The starting design is a 126-residue nanobody that sits against a bacterial SinR family protein, with CDR3 spread over the target's helices and the other two CDRs, helped by the framework, gathered around an adjoining loop. All effects on binding described here are estimated from modelled structures, and none has been tested experimentally.

Target sequence: MSKIFLITYDLKEPGQDYSDLYEAIKGLGDWQHPLESVWMVKVNDFIVAQNIYDTLRPQIDENDLLFIVDITDRNRQGWLSKTVWTWLNKE

Starting nanobody, numbered sequentially along the chain: EVQLVESGGGLVQPGGSLRLSCAASGRSISTLPIAWYRQAPGKGRELVAGIGNEDYIKYADSVKGRFTISRDNAKNTLYLQMNSLRPEDTAVYYCAATSLVVLRPDKSITRSKEYWGQGTLVTVSS

In silico complex, binder last:
């Protein structure tokens, strides 16, 4: 069984190279990037937000903002692509 | 590379106790999310108890108050103390660990990887 985490950020340095952050997010597991500042990842069900935070925090500056929340089986709604909704509803 | 070997399973009466061990090698488990899963006949694997970081521990609702997960970092071993066992606890118990993403100094990335043991059978029967 897997968990789905929503990862969102506010990156304060436009033009800075955040590719390390993006690669770290993709490396966590199966992923979607439905909004410019929002990613979703599937991870094992014993992984917690702190584990993801510890992985991602070194890839951003002190002024950047990062928020991570477990959205597994939560009431969810939005206007997103069919691909994202199909991915969300698997498992 | 992580290798996990479970032991401590067996036949026990309802109300009895067992302690499972998961010996790890290859890496220290002190830095890895690590957990016990179980799989009953005809069912999928389910999380029993997990350690996500040093202080975050999660239990399945069905085992809260009866099972205790712990680890001994010096012995690189994960434990599951199972008390007040019930027939529905009958399952193969698996140890699992996750190596999360590692960004190396040369900018290469090691993706997350799961490691599983072979399992140890627990049978709870009168």
């Amino acid at each position: 069984m897997s968990k789905i985490f929503l990862i969102t950020y506010d990156l304060k340095e436009p033009g800075q190279d955040y590719s390390d952050l993006y690669e770290a997010i993709k490396g966590l597991g199966d992923w979607q990037h439905p909004l410019e500042s929002v990613w979703m990842v599937k991870v094992n069900d014993f992984i917690v937000a702190q584990n993801i935070y510890d992985t991602l925090r070194p890839q951003i500056d002190e002024n950047d903002l990062l928020f991570i929340v477990d959205i597994t089986d939560r009431n969810r709604q939005g206007w997103l692509s069919k691909t994202v909704w199909t991915w969300l509803n698997k498992e | 590379e992580v290798q996990l070997v479970e032991s401590g399973g067996g036949l026990v009466q309802p109300g009895g106790s067992l302690r499972l061990s998961c010996a790890a090698s290859g890496r220290s488990i002190s830095t890895l999310p690590i957990a016990w899963y179980r799989q009953a006949p005809g069912k999928g694997r389910e999380l029993v108890a997990g350690i996500g970081n040093e202080d975050y521990i999660k239990y399945a609702d069905s085992v809260k108050g009866r099972f205790t997960i712990s680890r001994d970092n010096a012995k690189n071993t994960l434990y599951l103390q199972m008390n007040s066992l019930r027939p529905e606890d009958t399952a193969v118990y698996y140890c699992a660990a996750t190596s999360l993403v590692v960004l190396r100094p040369d900018k290469s990335i090691t993706r997350s990887k799961e490691y599983w043991g072979q399992g140890t059978l627990v049978t709870v029967s009168s």

The target's Phe46 lies among the binder's Pro33, Ala35, Tyr37, Leu47 and Thr98. Hydrogen bonds surround this cluster, running from the binder's Tyr37 to Asp45, from Thr98 and Glu114 to Asn44, and from the Gly52 backbone to Asn51. In CDR3, Leu100 rests on the target's Asn51, Val101 fits against Ala24, Gly27, Leu28 and Thr55, and Ser112 bonds to the backbone of Gly27 and Leu28. Further out, the binder's Lys107 forms a salt bridge with Asp20. Each trial makes one mutation in the parent sequence, meaning the best design up to that point.

The first trial, p.Ile34Met in CDR1, leaves predicted binding essentially unchanged. Isoleucine and methionine both only graze the target's Phe46, so this side chain seems to contribute little to the interface. The neighbouring binder residue Pro33 gains a contact with Asn51, but the starting design remains the parent sequence.

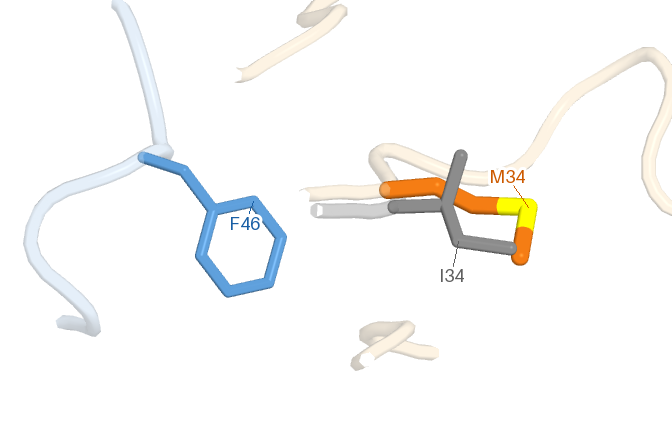
The p.Ile34Met site beside the target's Phe46, with the old side chain in gray, the new one in orange and the target residue in blue. Dashes in these pictures mark polar contacts in a single prediction; a bond that most other predictions lack is treated as absent in the text.

With p.Leu103Lys in CDR3, the design is predicted to bind worse. Leucine lies against the target's Asp20, and a lysine could in principle pair with that carboxylate. The mutant cannot be placed reliably on the target, however, so there are no new contacts to explain the result. Leucine stays.

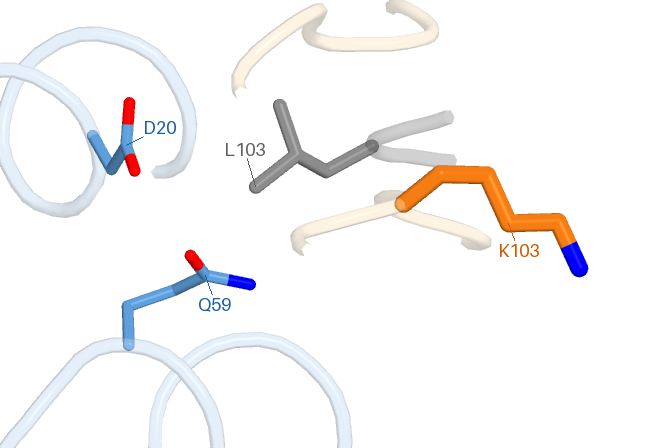
Position 103 in p.Leu103Lys, with the target's Asp20 and Gln59.

Nearby in CDR3, p.Val101Pro is predicted to stabilize the complex. Proline keeps valine's contacts with the target's Gly27, Leu28 and Thr55, while Ala24 is now met by the binder's Ile109. The salt bridge from Lys107 to the target's Asp20 disappears. Since proline adds no contacts of its own, the gain may come from its ring restraining the loop in a shape that suits the helices. Pro101 enters the parent sequence.

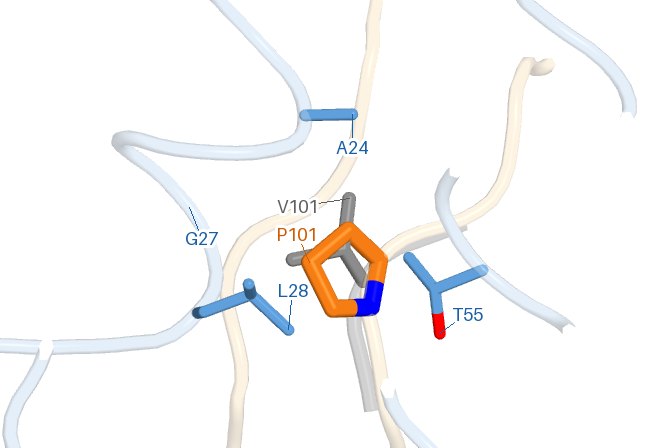
The p.Val101Pro mutation among the target's Ala24, Gly27, Leu28 and Thr55.

The predicted effect of p.Leu100Val is strongly negative. Leucine lies against the target's Asn51, whereas the valine variant has no dependable bound arrangement. Valine is also hydrophobic, but it is shorter and branches next to the backbone, which suggests that this CDR3 position needs leucine's reach and shape. The mutation is dropped.

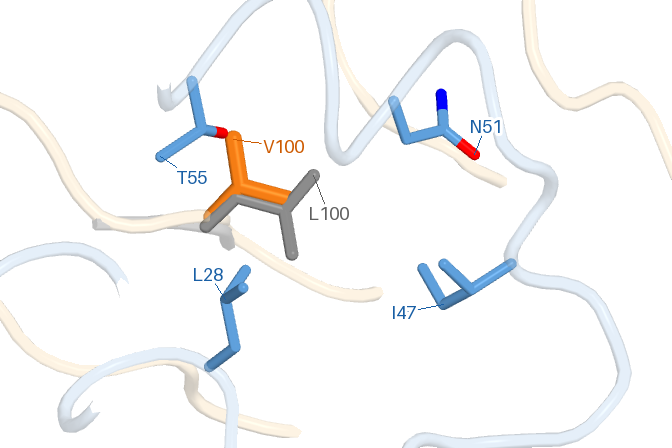
A view of p.Leu100Val with the target's Leu28, Ile47, Asn51 and Thr55.

In the p.Pro101Gly trial, the modelled interaction gets much weaker. Proline sits on the target's Gly27, Leu28 and Thr55, and with glycine the binder's placement becomes uncertain. Glycine both removes the packing atoms and frees the backbone, and either could explain why it fares worse than proline or valine. Pro101 is retained.

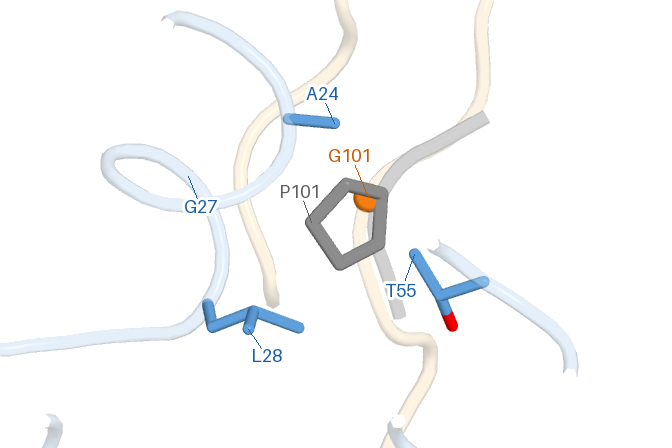
The target's Ala24, Gly27, Leu28 and Thr55 around p.Pro101Gly.

Back in CDR1, p.Ala35Trp has a neutral predicted effect. Alanine touches the target's Phe46, and the much larger indole reaches Asn44 as well, while the binder's Leu100 gains contact with Ile47. Meanwhile, framework Tyr37 loses its hydrogen bond to Asp45 and its packing against Asp45 and Phe46. The added bulk appears to trade one set of contacts for another, and the parent sequence keeps alanine.

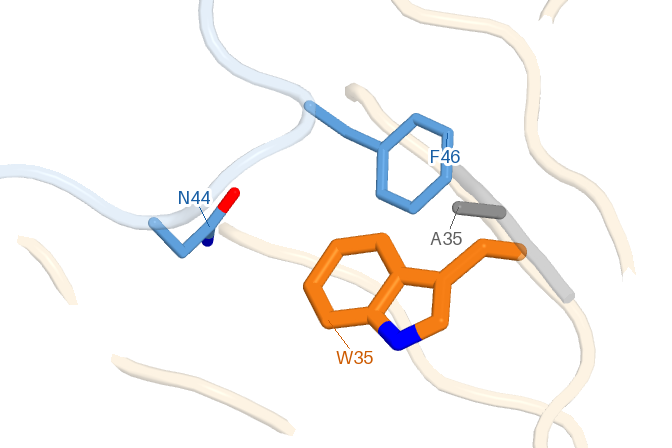
The p.Ala35Trp mutation next to the target's Asn44 and Phe46.

The p.Thr98Arg variant is predicted to bind about as well as the parent sequence. Arginine preserves threonine's hydrogen bond to the target's Asn44 and its contacts with Phe46 and Ile47, adding packing against Val43 and Asn44 and a bond to the Leu28 backbone. Elsewhere in CDR3, Arg111 and Ser112 each give up an interaction with Gly27, and Glu114 stops packing against Asn44. These changes plausibly cancel, and threonine stays.

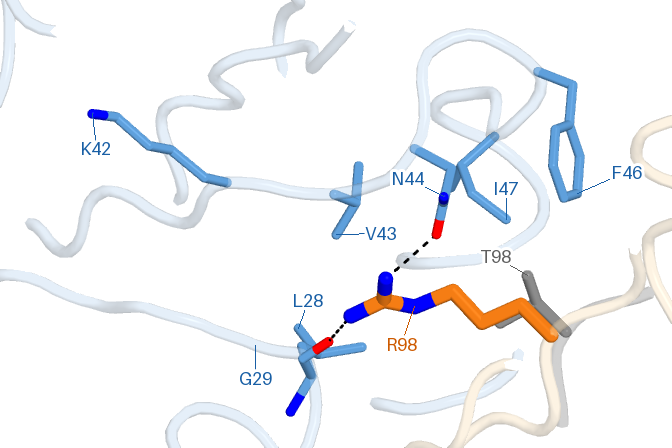
Position 98 in p.Thr98Arg, with target residues including Leu28, Val43, Asn44, Phe46 and Ile47.

The CDR1 mutation p.Pro33Leu is predicted to destabilize the complex. In the parent sequence, proline contacts the target's Phe46, Ile47 and Asn51, and leucine misses Ile47. Also lost are the packing of the binder's Tyr37 on Asp45, that of Thr98 on Phe46, and the bond from the Gly52 backbone to Asn51. The compact ring probably lets these neighbours settle close to the target, and it is kept.

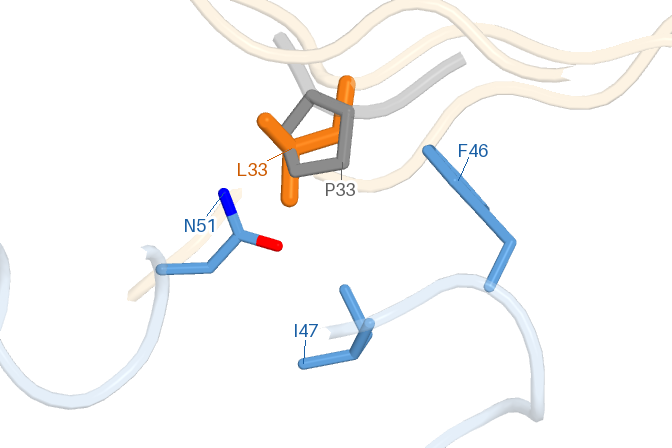
A close-up of p.Pro33Leu with the target's Phe46, Ile47 and Asn51.

With p.Ile109Asn, the modelled interaction holds steady. Isoleucine lies across the target's Glu23 and Ala24, while asparagine finds no lasting partner. The binder's Leu103 takes over both contacts, and Arg104 gains a hydrogen bond to the backbone of the target's Pro58. This part of CDR3 seems able to rearrange and compensate, but the mutation is not carried forward.

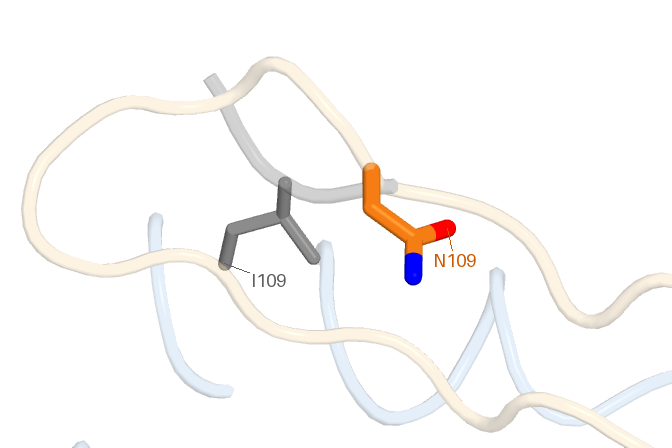
The p.Ile109Asn site, with the old binder superimposed on the new pose and no target residue near enough to draw.

For p.Gly52Pro in CDR2, the predicted effect is positive. Glycine offers only a backbone hydrogen bond to the target's Asn51. Proline preserves that bond and lays its ring against Val48, although the binder's Ser112 loses one bond to the Gly27 backbone. Extra nonpolar contact and a stiffer CDR2 are both plausible reasons for the gain. The parent sequence now carries Pro52 along with Pro101.

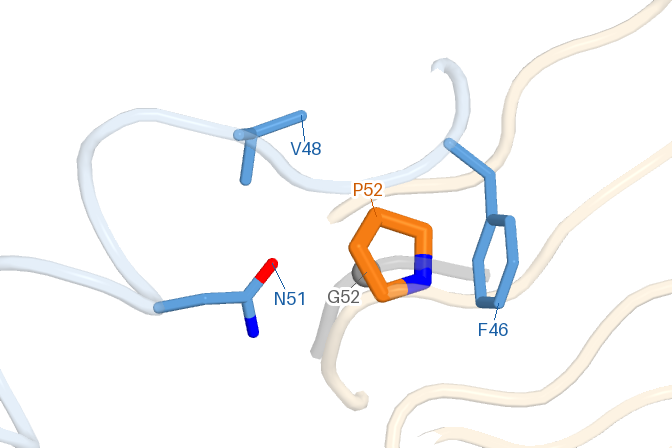
The p.Gly52Pro mutation beside the target's Phe46, Val48 and Asn51.

Predicted stability hardly changes with p.Ser112Ile. Like serine, isoleucine makes a main-chain hydrogen bond with the target's Gly27 and touches Leu28, and it adds some packing against Gly27. A bond between two backbones needs no particular side chain, which may explain the tolerance. Serine remains.

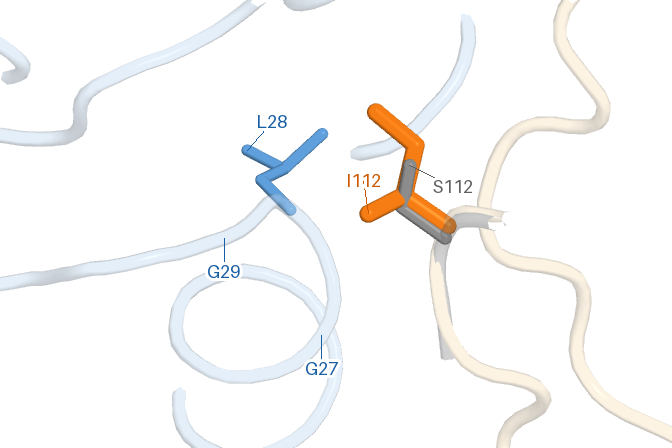
The target's Gly27, Leu28 and Gly29 alongside p.Ser112Ile.

The modelled interaction gets stronger with p.Lys58Leu in CDR2. Lysine puts a positive charge near the target's Lys3, whereas leucine packs against Phe46 and Val48. The binder's Tyr56 also gains contact with Gln50, and Ser112 recovers its bond to the Gly27 backbone. The likely benefit is that a repulsion gives way to hydrophobic contact, though this trial cannot separate the two effects. Leu58 joins the parent sequence.

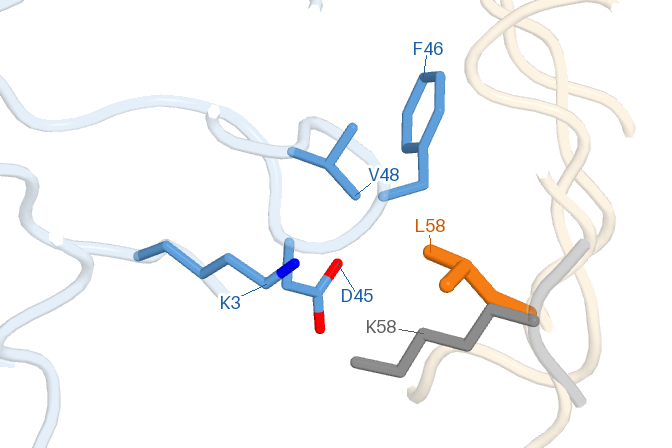
Position 58 in p.Lys58Leu, with the target's Lys3, Asp45, Phe46 and Val48.

Also in CDR2, p.Asn53Ile is predicted neither to stabilize nor to destabilize the complex. Asparagine only brushes the target's Gln50 and Asn51. Isoleucine makes fuller contact with Gln50, but the binder's Tyr56 loses its own contact there, so one residue apparently just substitutes for the other. The parent sequence is unchanged.

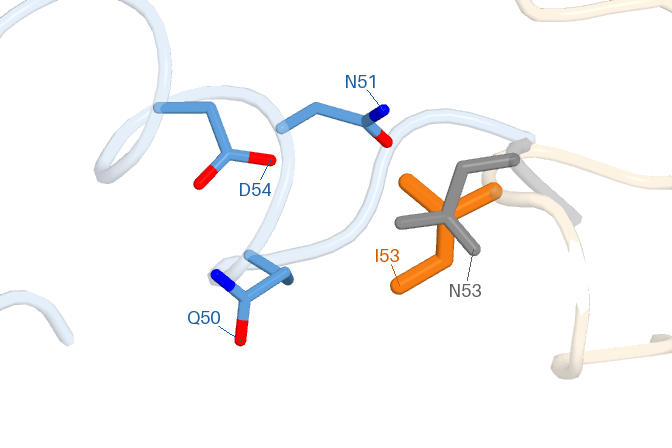
A view of p.Asn53Ile near the target's Gln50, Asn51 and Asp54.

Tried on the current parent sequence, p.Ile34Met again makes no appreciable difference to predicted binding. Both side chains remain at the very edge of contact with the target's Phe46, so the intervening mutations seem to have given this position no new role. Isoleucine stays.

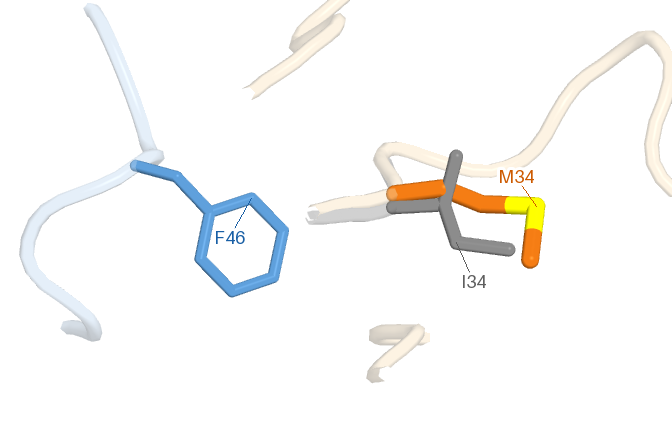
The repeated p.Ile34Met mutation and the target's Phe46.

The predicted effect of p.Thr98Gln is neutral. Glutamine, like threonine, bonds to the target's Asn44 and touches Phe46, and it also reaches Ile47. In exchange, the binder's Ser112 loses bonds to the backbone of Gly27 and Leu28, and Glu114 loses its packing on Asn44. As with arginine, a longer side chain here seems to gain contacts at its neighbours' expense, and Thr98 is kept.

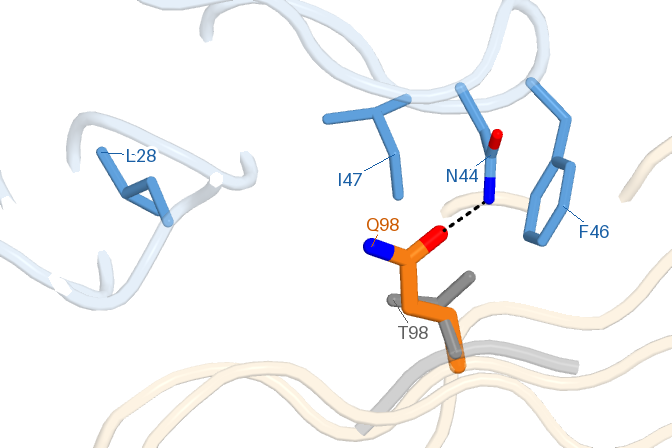
The p.Thr98Gln mutation among the target's Leu28, Asn44, Phe46 and Ile47.

When p.Leu103Lys is repeated, the design is predicted to bind better. In this parent sequence, leucine scarcely reaches the target's Asp20 and Gln59. Lysine packs against Asp20 and forms a salt bridge with it, and the binder's Ile109 gains contact with Asp20 too. The same mutation is unfavourable in the starting design, where the binder's Lys107 already pairs with that aspartate. Loss of that pairing with Pro101 may have freed the carboxylate, but Pro52 and Leu58 have also arrived since, and no trial isolates the cause. Lys103 is carried forward.

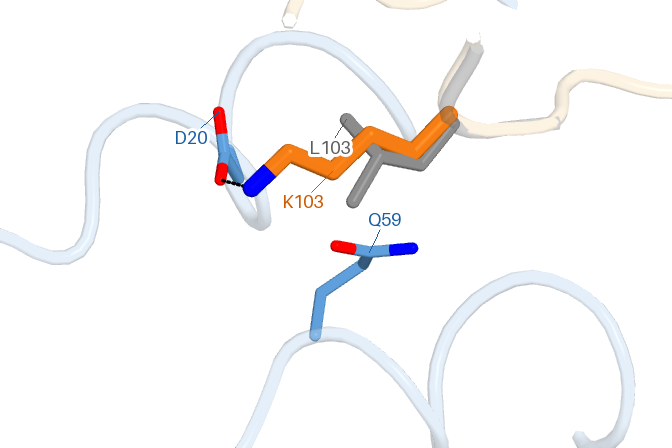
The repeated p.Leu103Lys mutation with the target's Asp20 and Gln59.

With p.Ser112Lys, the complex is predicted to be about as stable as before. The main-chain bond to the target's Gly27 and the contact with Leu28 persist, while serine's other hydrogen bonds give way to packing against Gly29. The binder's Arg111 gains a bond to the Lys26 backbone, but Tyr37, Leu100 and Glu114 lose packing against Asp45, Ile47 and Asn44, respectively. Again the backbone seems to matter more than the side chain, and serine stays.

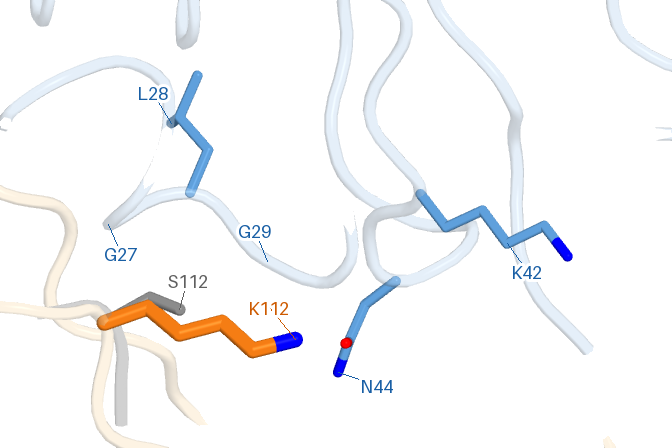
Position 112 in p.Ser112Lys, with the target's Gly27, Leu28, Gly29, Lys42 and Asn44.

In CDR2, p.Tyr56Val leaves the modelled interaction at about the same strength. Tyrosine lies against the target's Val48 and Gln50, while valine only skims Val48. Those aromatic contacts therefore appear to be worth little, and the mutation is not adopted.

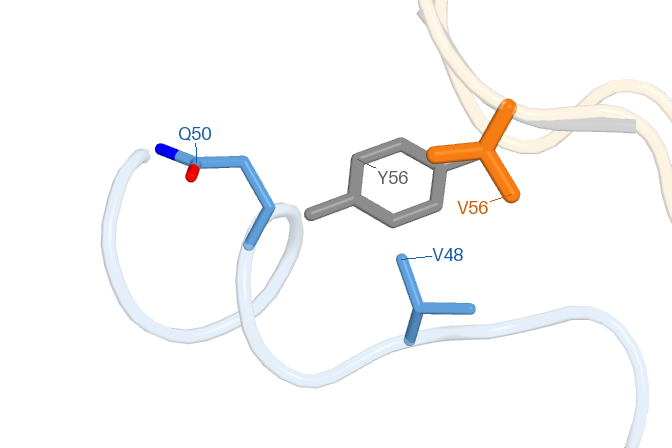
A close-up of p.Tyr56Val with the target's Val48 and Gln50.

The best design of the series combines p.Gly52Pro, p.Lys58Leu, p.Val101Pro and p.Leu103Lys. It is predicted to bind far better than the starting design, and its interface is modelled with confidence.

Final sequence: EVQLVESGGGLVQPGGSLRLSCAASGRSISTLPIAWYRQAPGKGRELVAGIPNEDYILYADSVKGRFTISRDNAKNTLYLQMNSLRPEDTAVYYCAATSLPVKRPDKSITRSKEYWGQGTLVTVSS

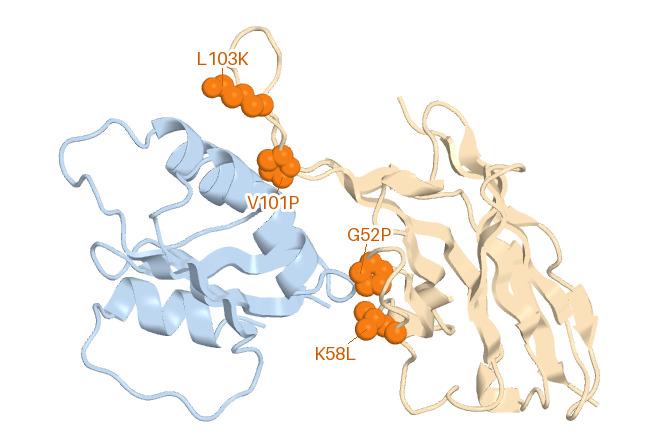
The whole final complex, with the target in pale blue, the binder in pale orange and the side chains that differ from the start as orange spheres.

Against this target, the predictions favor a close nonpolar fit around the loop residues Phe46, Ile47 and Val48. The binder supplies it through Pro33, Ala35, Tyr37 and Leu47, together with a proline at 52 that preserves the backbone bond to Asn51 and a leucine at 58. On the target's helices, they favor leucine at binder position 100 and proline at 101. A lysine at 103 is favored for pairing with the target's Asp20, but only in the background carrying the other three mutations. Binder position 98 keeps a hydrogen bond to Asn44, and position 112 a main-chain bond to Gly27, with every side chain tried there.

The changes to avoid, according to the predictions, are shortening the binder's Leu100 to valine, putting glycine at 101, replacing Pro33 with leucine, and leaving a positive charge at 58 near the target's Lys3. The substitutions tried at binder positions 34, 35, 53, 56, 98, 109 and 112 are tolerated without predicted benefit, and several of them show why a new contact has to be weighed against what the neighbouring residues lose.